# Nanobody design against an Acidobacteriota PqqD family protein

The target is a PqqD family protein from an Acidobacteriota bacterium, possibly one domain of the full protein.

Target sequence: MAELRIADHAHSVRMDDQVIVADMRSGRYLGLDDVGARVWDLIGEGATRACIVERLSAEYDVAAGVLERDVQRLLQDLLRRRLVECAS

The site on the target comprises a strand (R28 to L32), the turn into a helix (D33 to G36), loop residues Y60 and V62, and a highly charged helical stretch (L67 to R81). The binder is a 124-residue nanobody, numbered sequentially rather than by an antibody scheme.

Starting sequence: QVQLVESGGGLVQAGGSLRLSCAASERISDFYAMGWFRQAPGKEREFVAAIRWSGGSTDYADSVKGRFTISRDNNKNTISLQMNSLKPEDTAVYYCAATRRFSLASRLDKYGHWGQGTQVTVSS

Predicted complex (target, then binder):
């Protein structure tokens, strides 16, 4: 079961490898580059946090610890902005 | 457009400390992340530290973790890098960088705004 979900008020439009997310509560937009868009897609597909971290870590040729923390921070930022929510 | 200006570099003995500052021409709250990168002669520019505006979280390269501290000051519109227990291998030009994009803050290719750099030289 997915532990995260896209919030009902968050609507997105894909432009190539990027995603623009509209927060319908505030009317503000957030631009996700290729990495952010990848994270967004995985959440929408029901991937767990662990799966997202694992997947992105495998896609980049950098020290795993730094990358894993960086990915965790991206997820925390989406949750803090309430564009992503914990599934119930 | 966006101007980032580093200061605080210099010559220091191994084991010493330096504090770098980066002043931004725009409010630092307008960026998703700001960071420090460094480049030694003949080497690739590498990640040192980053601070994210949302939540204020920080990350460091493993080689500097525990010795360097990145911080921000919204009133002065600056970020800083406190560098303690300096080693000769920390010798490099240090660059301040900023990105408006929601992305990985440890990746230099995700930053669109760069300072001119400040030289740090650590003698043995």
């Amino acid at each position: 079961m997915a532990e995260l979900r896209i919030a009902d008020h968050a609507h997105s439009v894909r432009m190539d490898d990027q995603v623009i997310v509209a927060d319908m509560r505030s009317g503000r937009y957030l631009g996700l580059d290729d990495v952010g868009a990848r994270v967004w897609d995985l959440i929408g597909e029901g991937a767990t946090r662990a799966c997202i971290v694992e997947r992105l870590s495998a896609e980049y040729d950098v020290a795993a610890g730094v990358l894993e923390r960086d990915v965790q921070r991206l997820l925390q930022d989406l949750l803090r902005r309430r564009l992503v929510e914990c599934a119930s | 457009q966006v101007q980032l200006v580093e200061s605080g570099g210099g010559l220091v003995q191994a084991g010493g400390s330096l504090r770098l500052s980066c002043a931004a021409s725009e409010r630092i709250s307008d960026f998703y992340a700001m960071g420090w990168f460094r480049q030694a002669p003949g080497k690739e520019r590498e990640f040192v530290a980053a601070i994210r505006w949302s939540g204020g979280s920080t990350d460091y390269a493993d080689s500097v973790k525990g010795r360097f501290t990145i911080s921000r000051d919204n009133n002065k519109n600056t970020i800083s890098l406190q560098m303690n227990s300096l080693k000769p291998e920390d010798t490099a030009v240090y660059y301040c960088a900023a990105t408006r994009r929601f992305s990985l803050a440890s990746r230099l290719d995700k930053y669109g705004h760069w300072g001119q750099g400040t030289q740090v030289t650590v003698s043995s």

Nothing here has been assayed: all structures and effects on binding are model predictions. Each design is built from and compared with the template, the best sequence so far. Edits always refer to the binder.

## CDR1 and CDR2 at the charged helix

Design 1 carries Y32L and S54A. All told, it is predicted to bind more weakly. Binder Y32 packs on target L74 and hydrogen-bonds to target D77, while binder S54 only grazes the helix. Leucine cannot supply that bond, a possible cause, but the variant has no reliable pose to inspect.

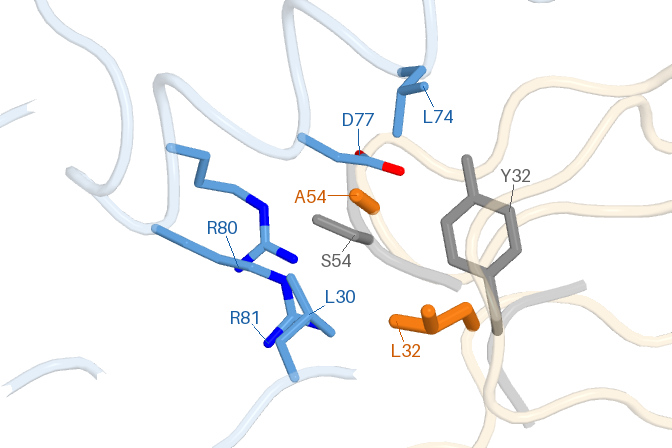
Y32L and S54A near target L74, D77, R80 and R81, with old side chains gray, new ones orange and target residues blue. Only one of the repeated predictions is pictured each time, with dashes for its possible hydrogen bonds; the text counts only contacts that most of the models share.

Design 2 combines S29A, R52Y and W53S, which confer diminished predicted binding. Binder S29 and W53 have no steady contacts, whereas R52 forms a salt bridge with target D70 and lies against target R73. Tyrosine gives up the charge, though without a dependable pose no single edit can be blamed.

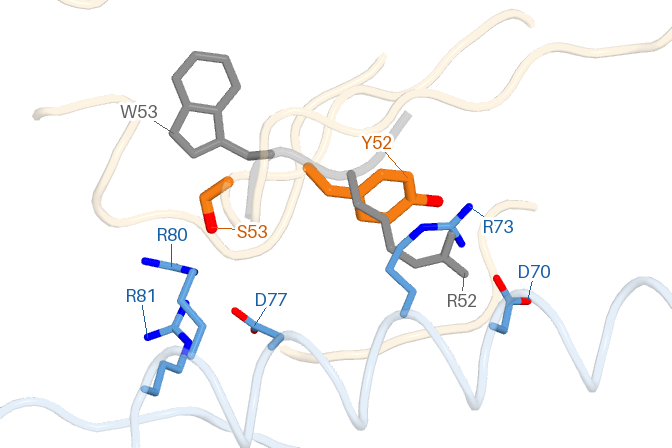
R52Y and W53S with target D70, R73, D77, R80 and R81.

## Between the helix and the strand

Bearing R52Y and R101T, design 3 is predicted to bind far more strongly. Binder Y52 trades the salt bridge for a hydrogen bond to target R73, still packing against it. Binder T101 gives up arginine's hydrogen bond to target Q18 and packs on target G31 and L32.

The pose shifts, bringing binder Y32 onto target L30 and S54 onto target Q76, while framework F47 leaves target V66. A compact threonine may let CDR3 settle against the strand, and both edits remove positive charge near an arginine-rich site. Their contributions cannot be separated, and both enter the template.

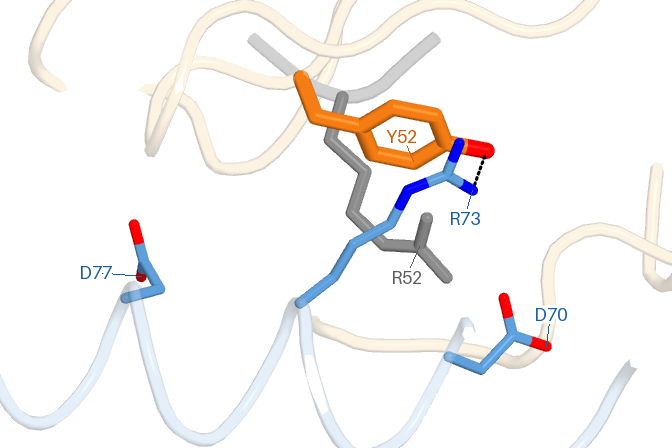
R52Y with target D70, R73 and D77.

In design 4, Y52R, S54N and G55R greatly weaken predicted binding, leaving no credible pose. Binder Y52 engages target R73, S54 hydrogen-bonds to target R80 and the Q76 backbone, and G55 brushes target R80. The added arginines may be repelled by those on the helix.

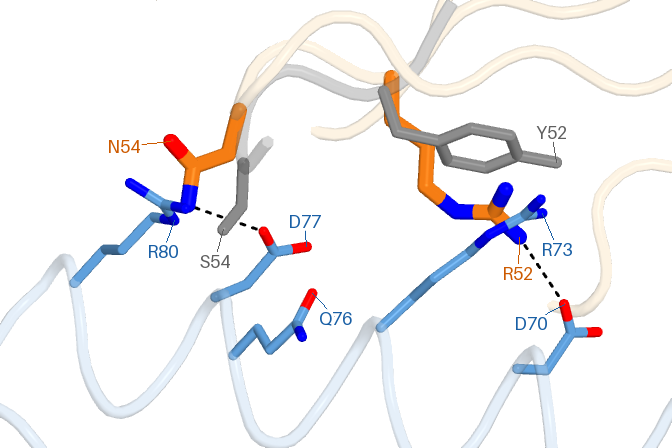
S54N and Y52R with target D70, R73, Q76, D77 and R80.

Design 5, with D30S and F102I, is likely highly detrimental to predicted binding. Binder D30 is peripheral, but F102 bonds backbone to backbone with target G31 and D33 and packs on target V35, G36, D70 and L74. Branched isoleucine may fill this largely hydrophobic space poorly, although the model cannot place the variant reliably.

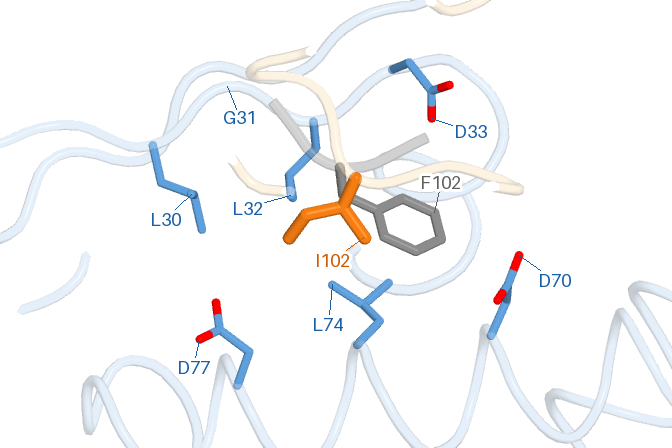
F102I with target L30, G31, L32, D33, D70, L74 and D77.

For design 6, with G55Q, T58D and R100Q, the computed call is strongly unfavorable. Binder G55 hardly meets the target, the T58 backbone bonds to target R73, and R100 packs on target Y29 while pairing with the G31 backbone. The new residues could in principle keep those backbone bonds, so the contacts do not explain why the pose becomes uncertain.

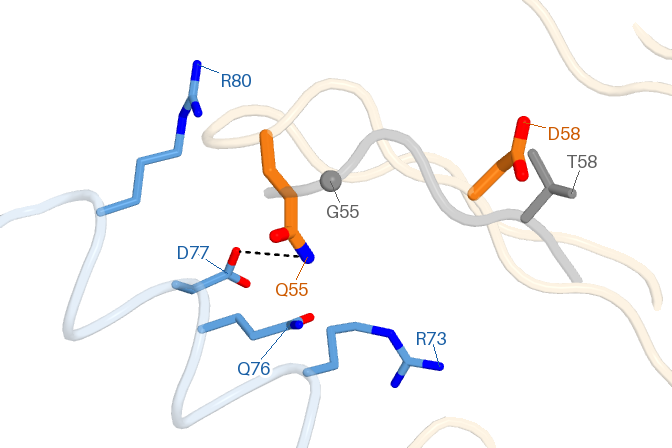
G55Q and T58D with target R73, Q76, D77 and R80.

Design 7 introduces T101G and S106G. Overall, it is predicted to bind much more weakly, with no settled pose. Binder T101 rests on target G31 and L32, while S106 has no regular partner. Glycine removes the side chain's packing, and the pair may make CDR3 too flexible.

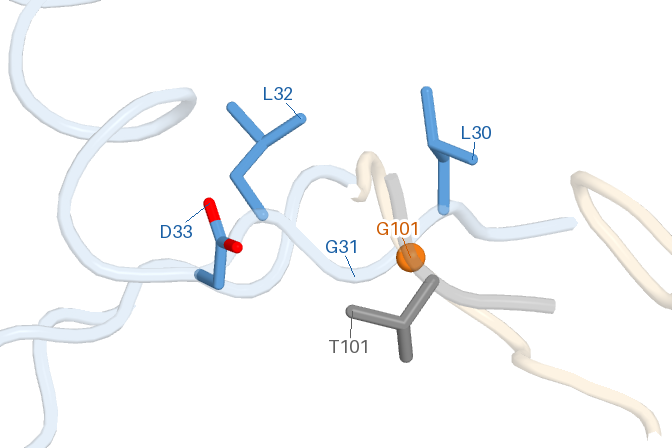
T101G with target L30, G31, L32 and D33.

In design 8, S54Q and D59Q confer sharply diminished predicted binding. Binder S54 sits against target Q76, D77 and R80, and D59 forms salt bridges with target R69 and R73. Glutamine is bulkier than serine and lacks aspartate's charge. Either could matter, and no trustworthy pose distinguishes them.

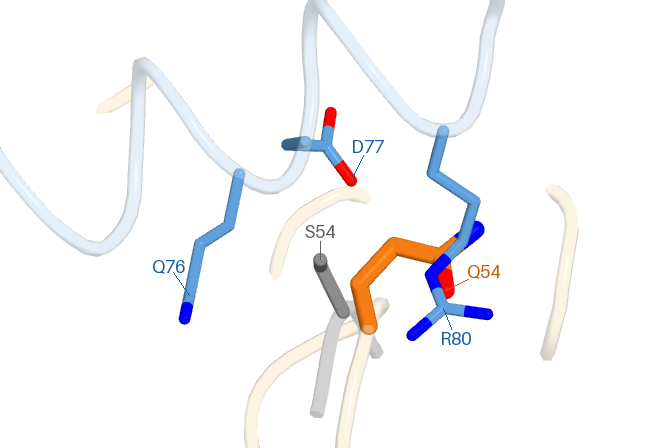
S54Q, laid onto the earlier design's pose, with target Q76, D77 and R80.

With Y32W, T58P and R100K, design 9 is expected to bind far less strongly and cannot be placed with confidence. Binder Y32 packs on target L30 and D77, where tryptophan may be too large. Proline could distort the backbone that meets target R73, and lysine lacks arginine's flat end for resting on target Y29.

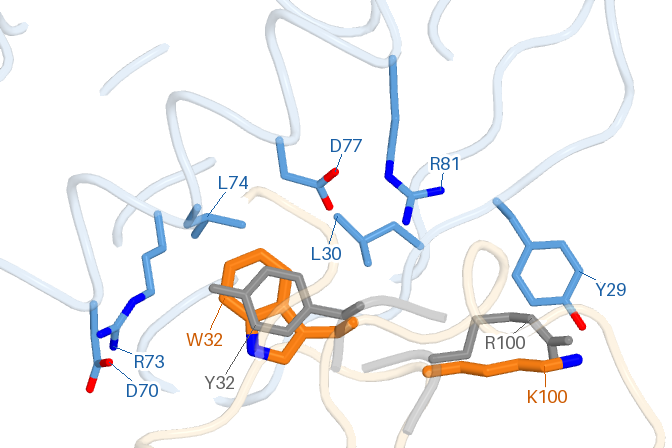
Y32W and R100K with target Y29, L30, D70, R73, L74, D77 and R81.

Y52H and S54G, in design 10, greatly weaken modelled binding, and the pose is uncertain. Histidine may not reach target R73 as binder Y52 does, and glycine drops the serine hydroxyl beside target Q76 and R80. Together they may loosen CDR2's hold on the helix.

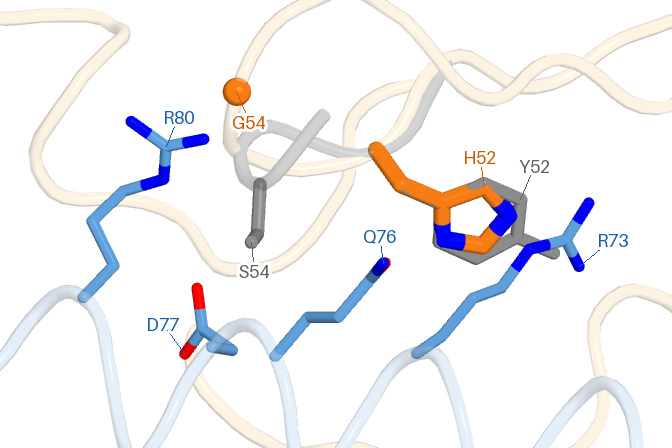
S54G and Y52H, laid onto the earlier design's pose, with target R73, Q76, D77 and R80.

Design 11 pairs Y52F with F102Y, which is likely very detrimental to predicted binding. No convincing pose emerges. One edit removes a hydroxyl from the residue that hydrogen-bonds to target R73. The other adds one near target V35 and L74, where a polar group may be costly to bury.

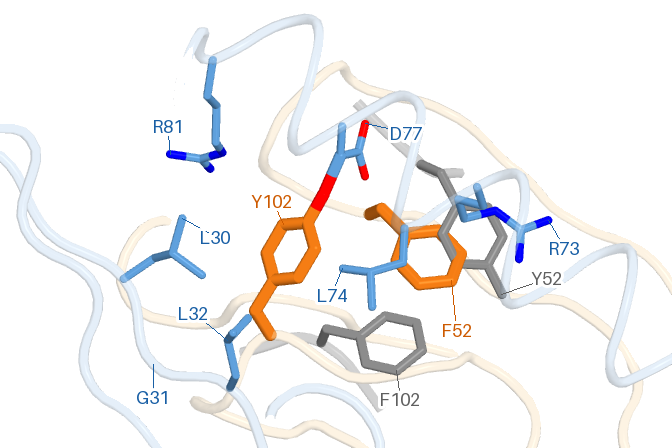
F102Y and Y52F with target L30, G31, L32, R73, L74, D77 and R81.

## CDR3 along the strand, with its neighboring loops

For design 12, with S54D, R100H and S103H, the computed call is strongly favorable. Binder H100 keeps the packing on target Y29 and the backbone pairing with target G31, and adds a hydrogen bond to target Y29. Binder H103 hydrogen-bonds to target D33, which serine only grazed. Binder D54 loses serine's helix contacts and has no steady partner.

Elsewhere, binder W53 meets target R73 and the D30 backbone bonds to target R81, while binder Y52 and S57 lose their hydrogen bonds to target R73. The new bonds and lower positive charge may explain the gain, but no edit is isolated. All three join the template.

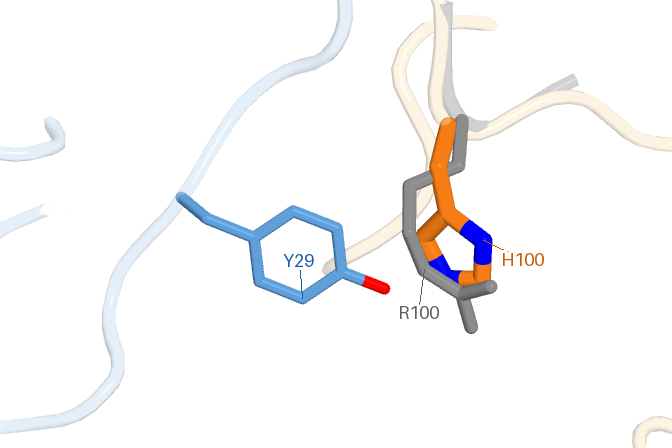
R100H with target Y29.

Design 13 makes F102Y and L104H. All told, it is predicted to bind far more weakly, without a reliable pose. Binder F102 and L104 both pack on target V35 and D70. Each replacement is more polar, which plausibly disturbs this shared patch.

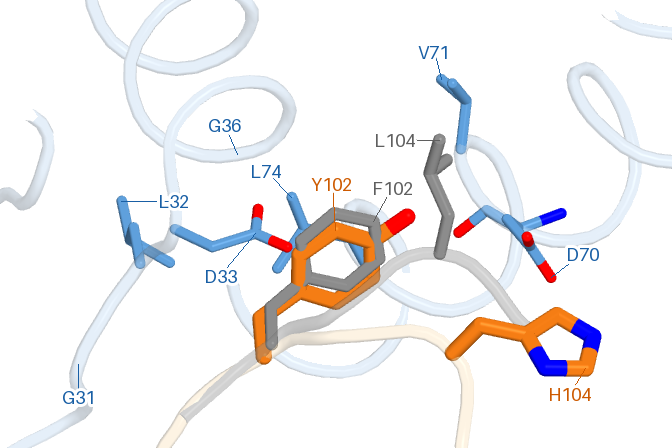
F102Y and L104H with target G31, L32, D33, G36, D70, V71 and L74.

In design 14, S29Q, Y52Q and T101S confer greatly diminished predicted binding and an unresolved pose. Binder S29 meets target R80 through its backbone, which glutamine could retain. Likelier costs are the Y52 ring lost from target R73 and the T101 methyl lost beside target G31 and L32.

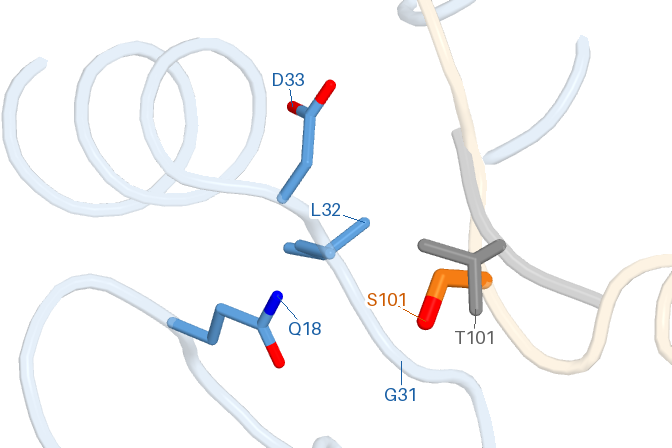
T101S with target Q18, G31, L32 and D33.

Bearing D59P, T101P and F102M, design 15 is expected to bind much less strongly, with no dependable placement. Binder D59 only skims target R69 and R73 in this template. Proline at 101 may distort the CDR3 backbone where it pairs with target G31 and D33, and methionine lacks the flat ring that meets target L74.

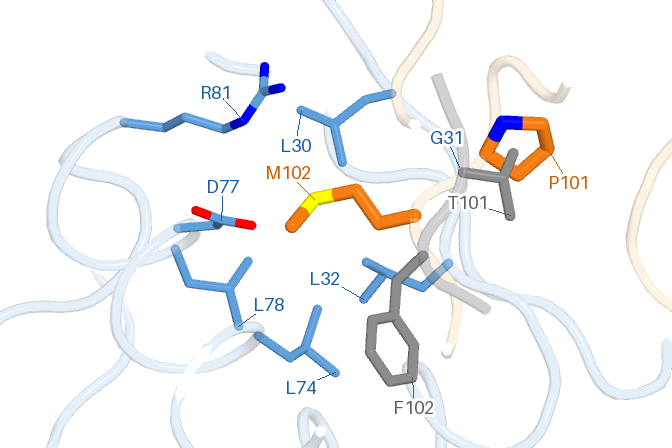
F102M and T101P with target L30, G31, L32, L74, D77, L78 and R81.

## CDR1 and CDR2 near the helix end

S29A and W53S, in design 16, improve predicted binding. Binder A29 keeps the backbone bond to target R80. Binder S53 gives up tryptophan's packing along the helix and its bond to the target R73 backbone, instead hydrogen-bonding to target D77 and, through its own backbone, target R80.

The smaller residue may let the loops reseat: the binder F31 backbone now reaches target R81, and R27 packs on target R28 despite their like charges. Both edits are kept. They also appear in design 2, so their effect seems to depend on the surrounding sequence and pose.

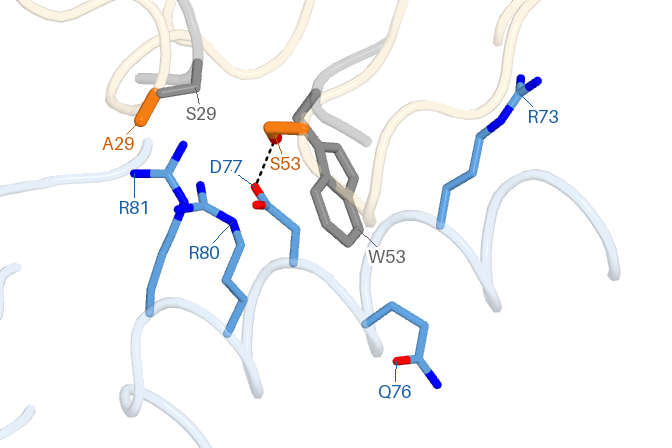
W53S and S29A with target R73, Q76, D77, R80 and R81.

## What the target wants

Design 16 is the best overall and is predicted to bind far better than the start. It carries S29A, R52Y, W53S, S54D, R100H, R101T and S103H.

Final sequence: QVQLVESGGGLVQAGGSLRLSCAASERIADFYAMGWFRQAPGKEREFVAAIYSDGGSTDYADSVKGRFTISRDNNKNTISLQMNSLKPEDTAVYYCAATHTFHLASRLDKYGHWGQGTQVTVSS

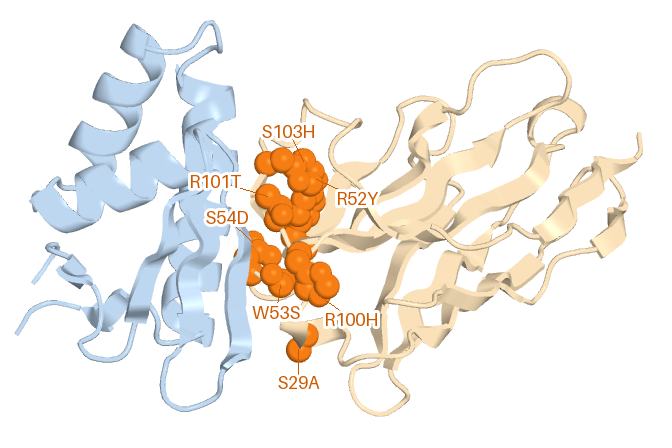
The final complex, target pale blue and binder pale orange, with side chains that differ from the start as orange spheres.

The predictions favor a CDR3 that pairs with the backbone of target G31 and D33. Binder H100 offers a ring to target Y29, compact T101 fits against target L32, and hydrophobic F102 and L104 cover the patch around target V35 and L74. Positive binder R107 complements target D33 and D34.

Along the helix, they favor aromatic binder Y52 against target R73, small polar S53 at target D77, and acidic D59 facing target R69 and R73. CDR1 contributes backbone bonds to target R80 and R81, with Y32 resting on target L30.

They disfavor extra arginines in CDR2, replacing binder F102, a polar residue at 104, and glycine, serine or proline at 101. Because every design changes several residues, these preferences remain inferences from combined edits.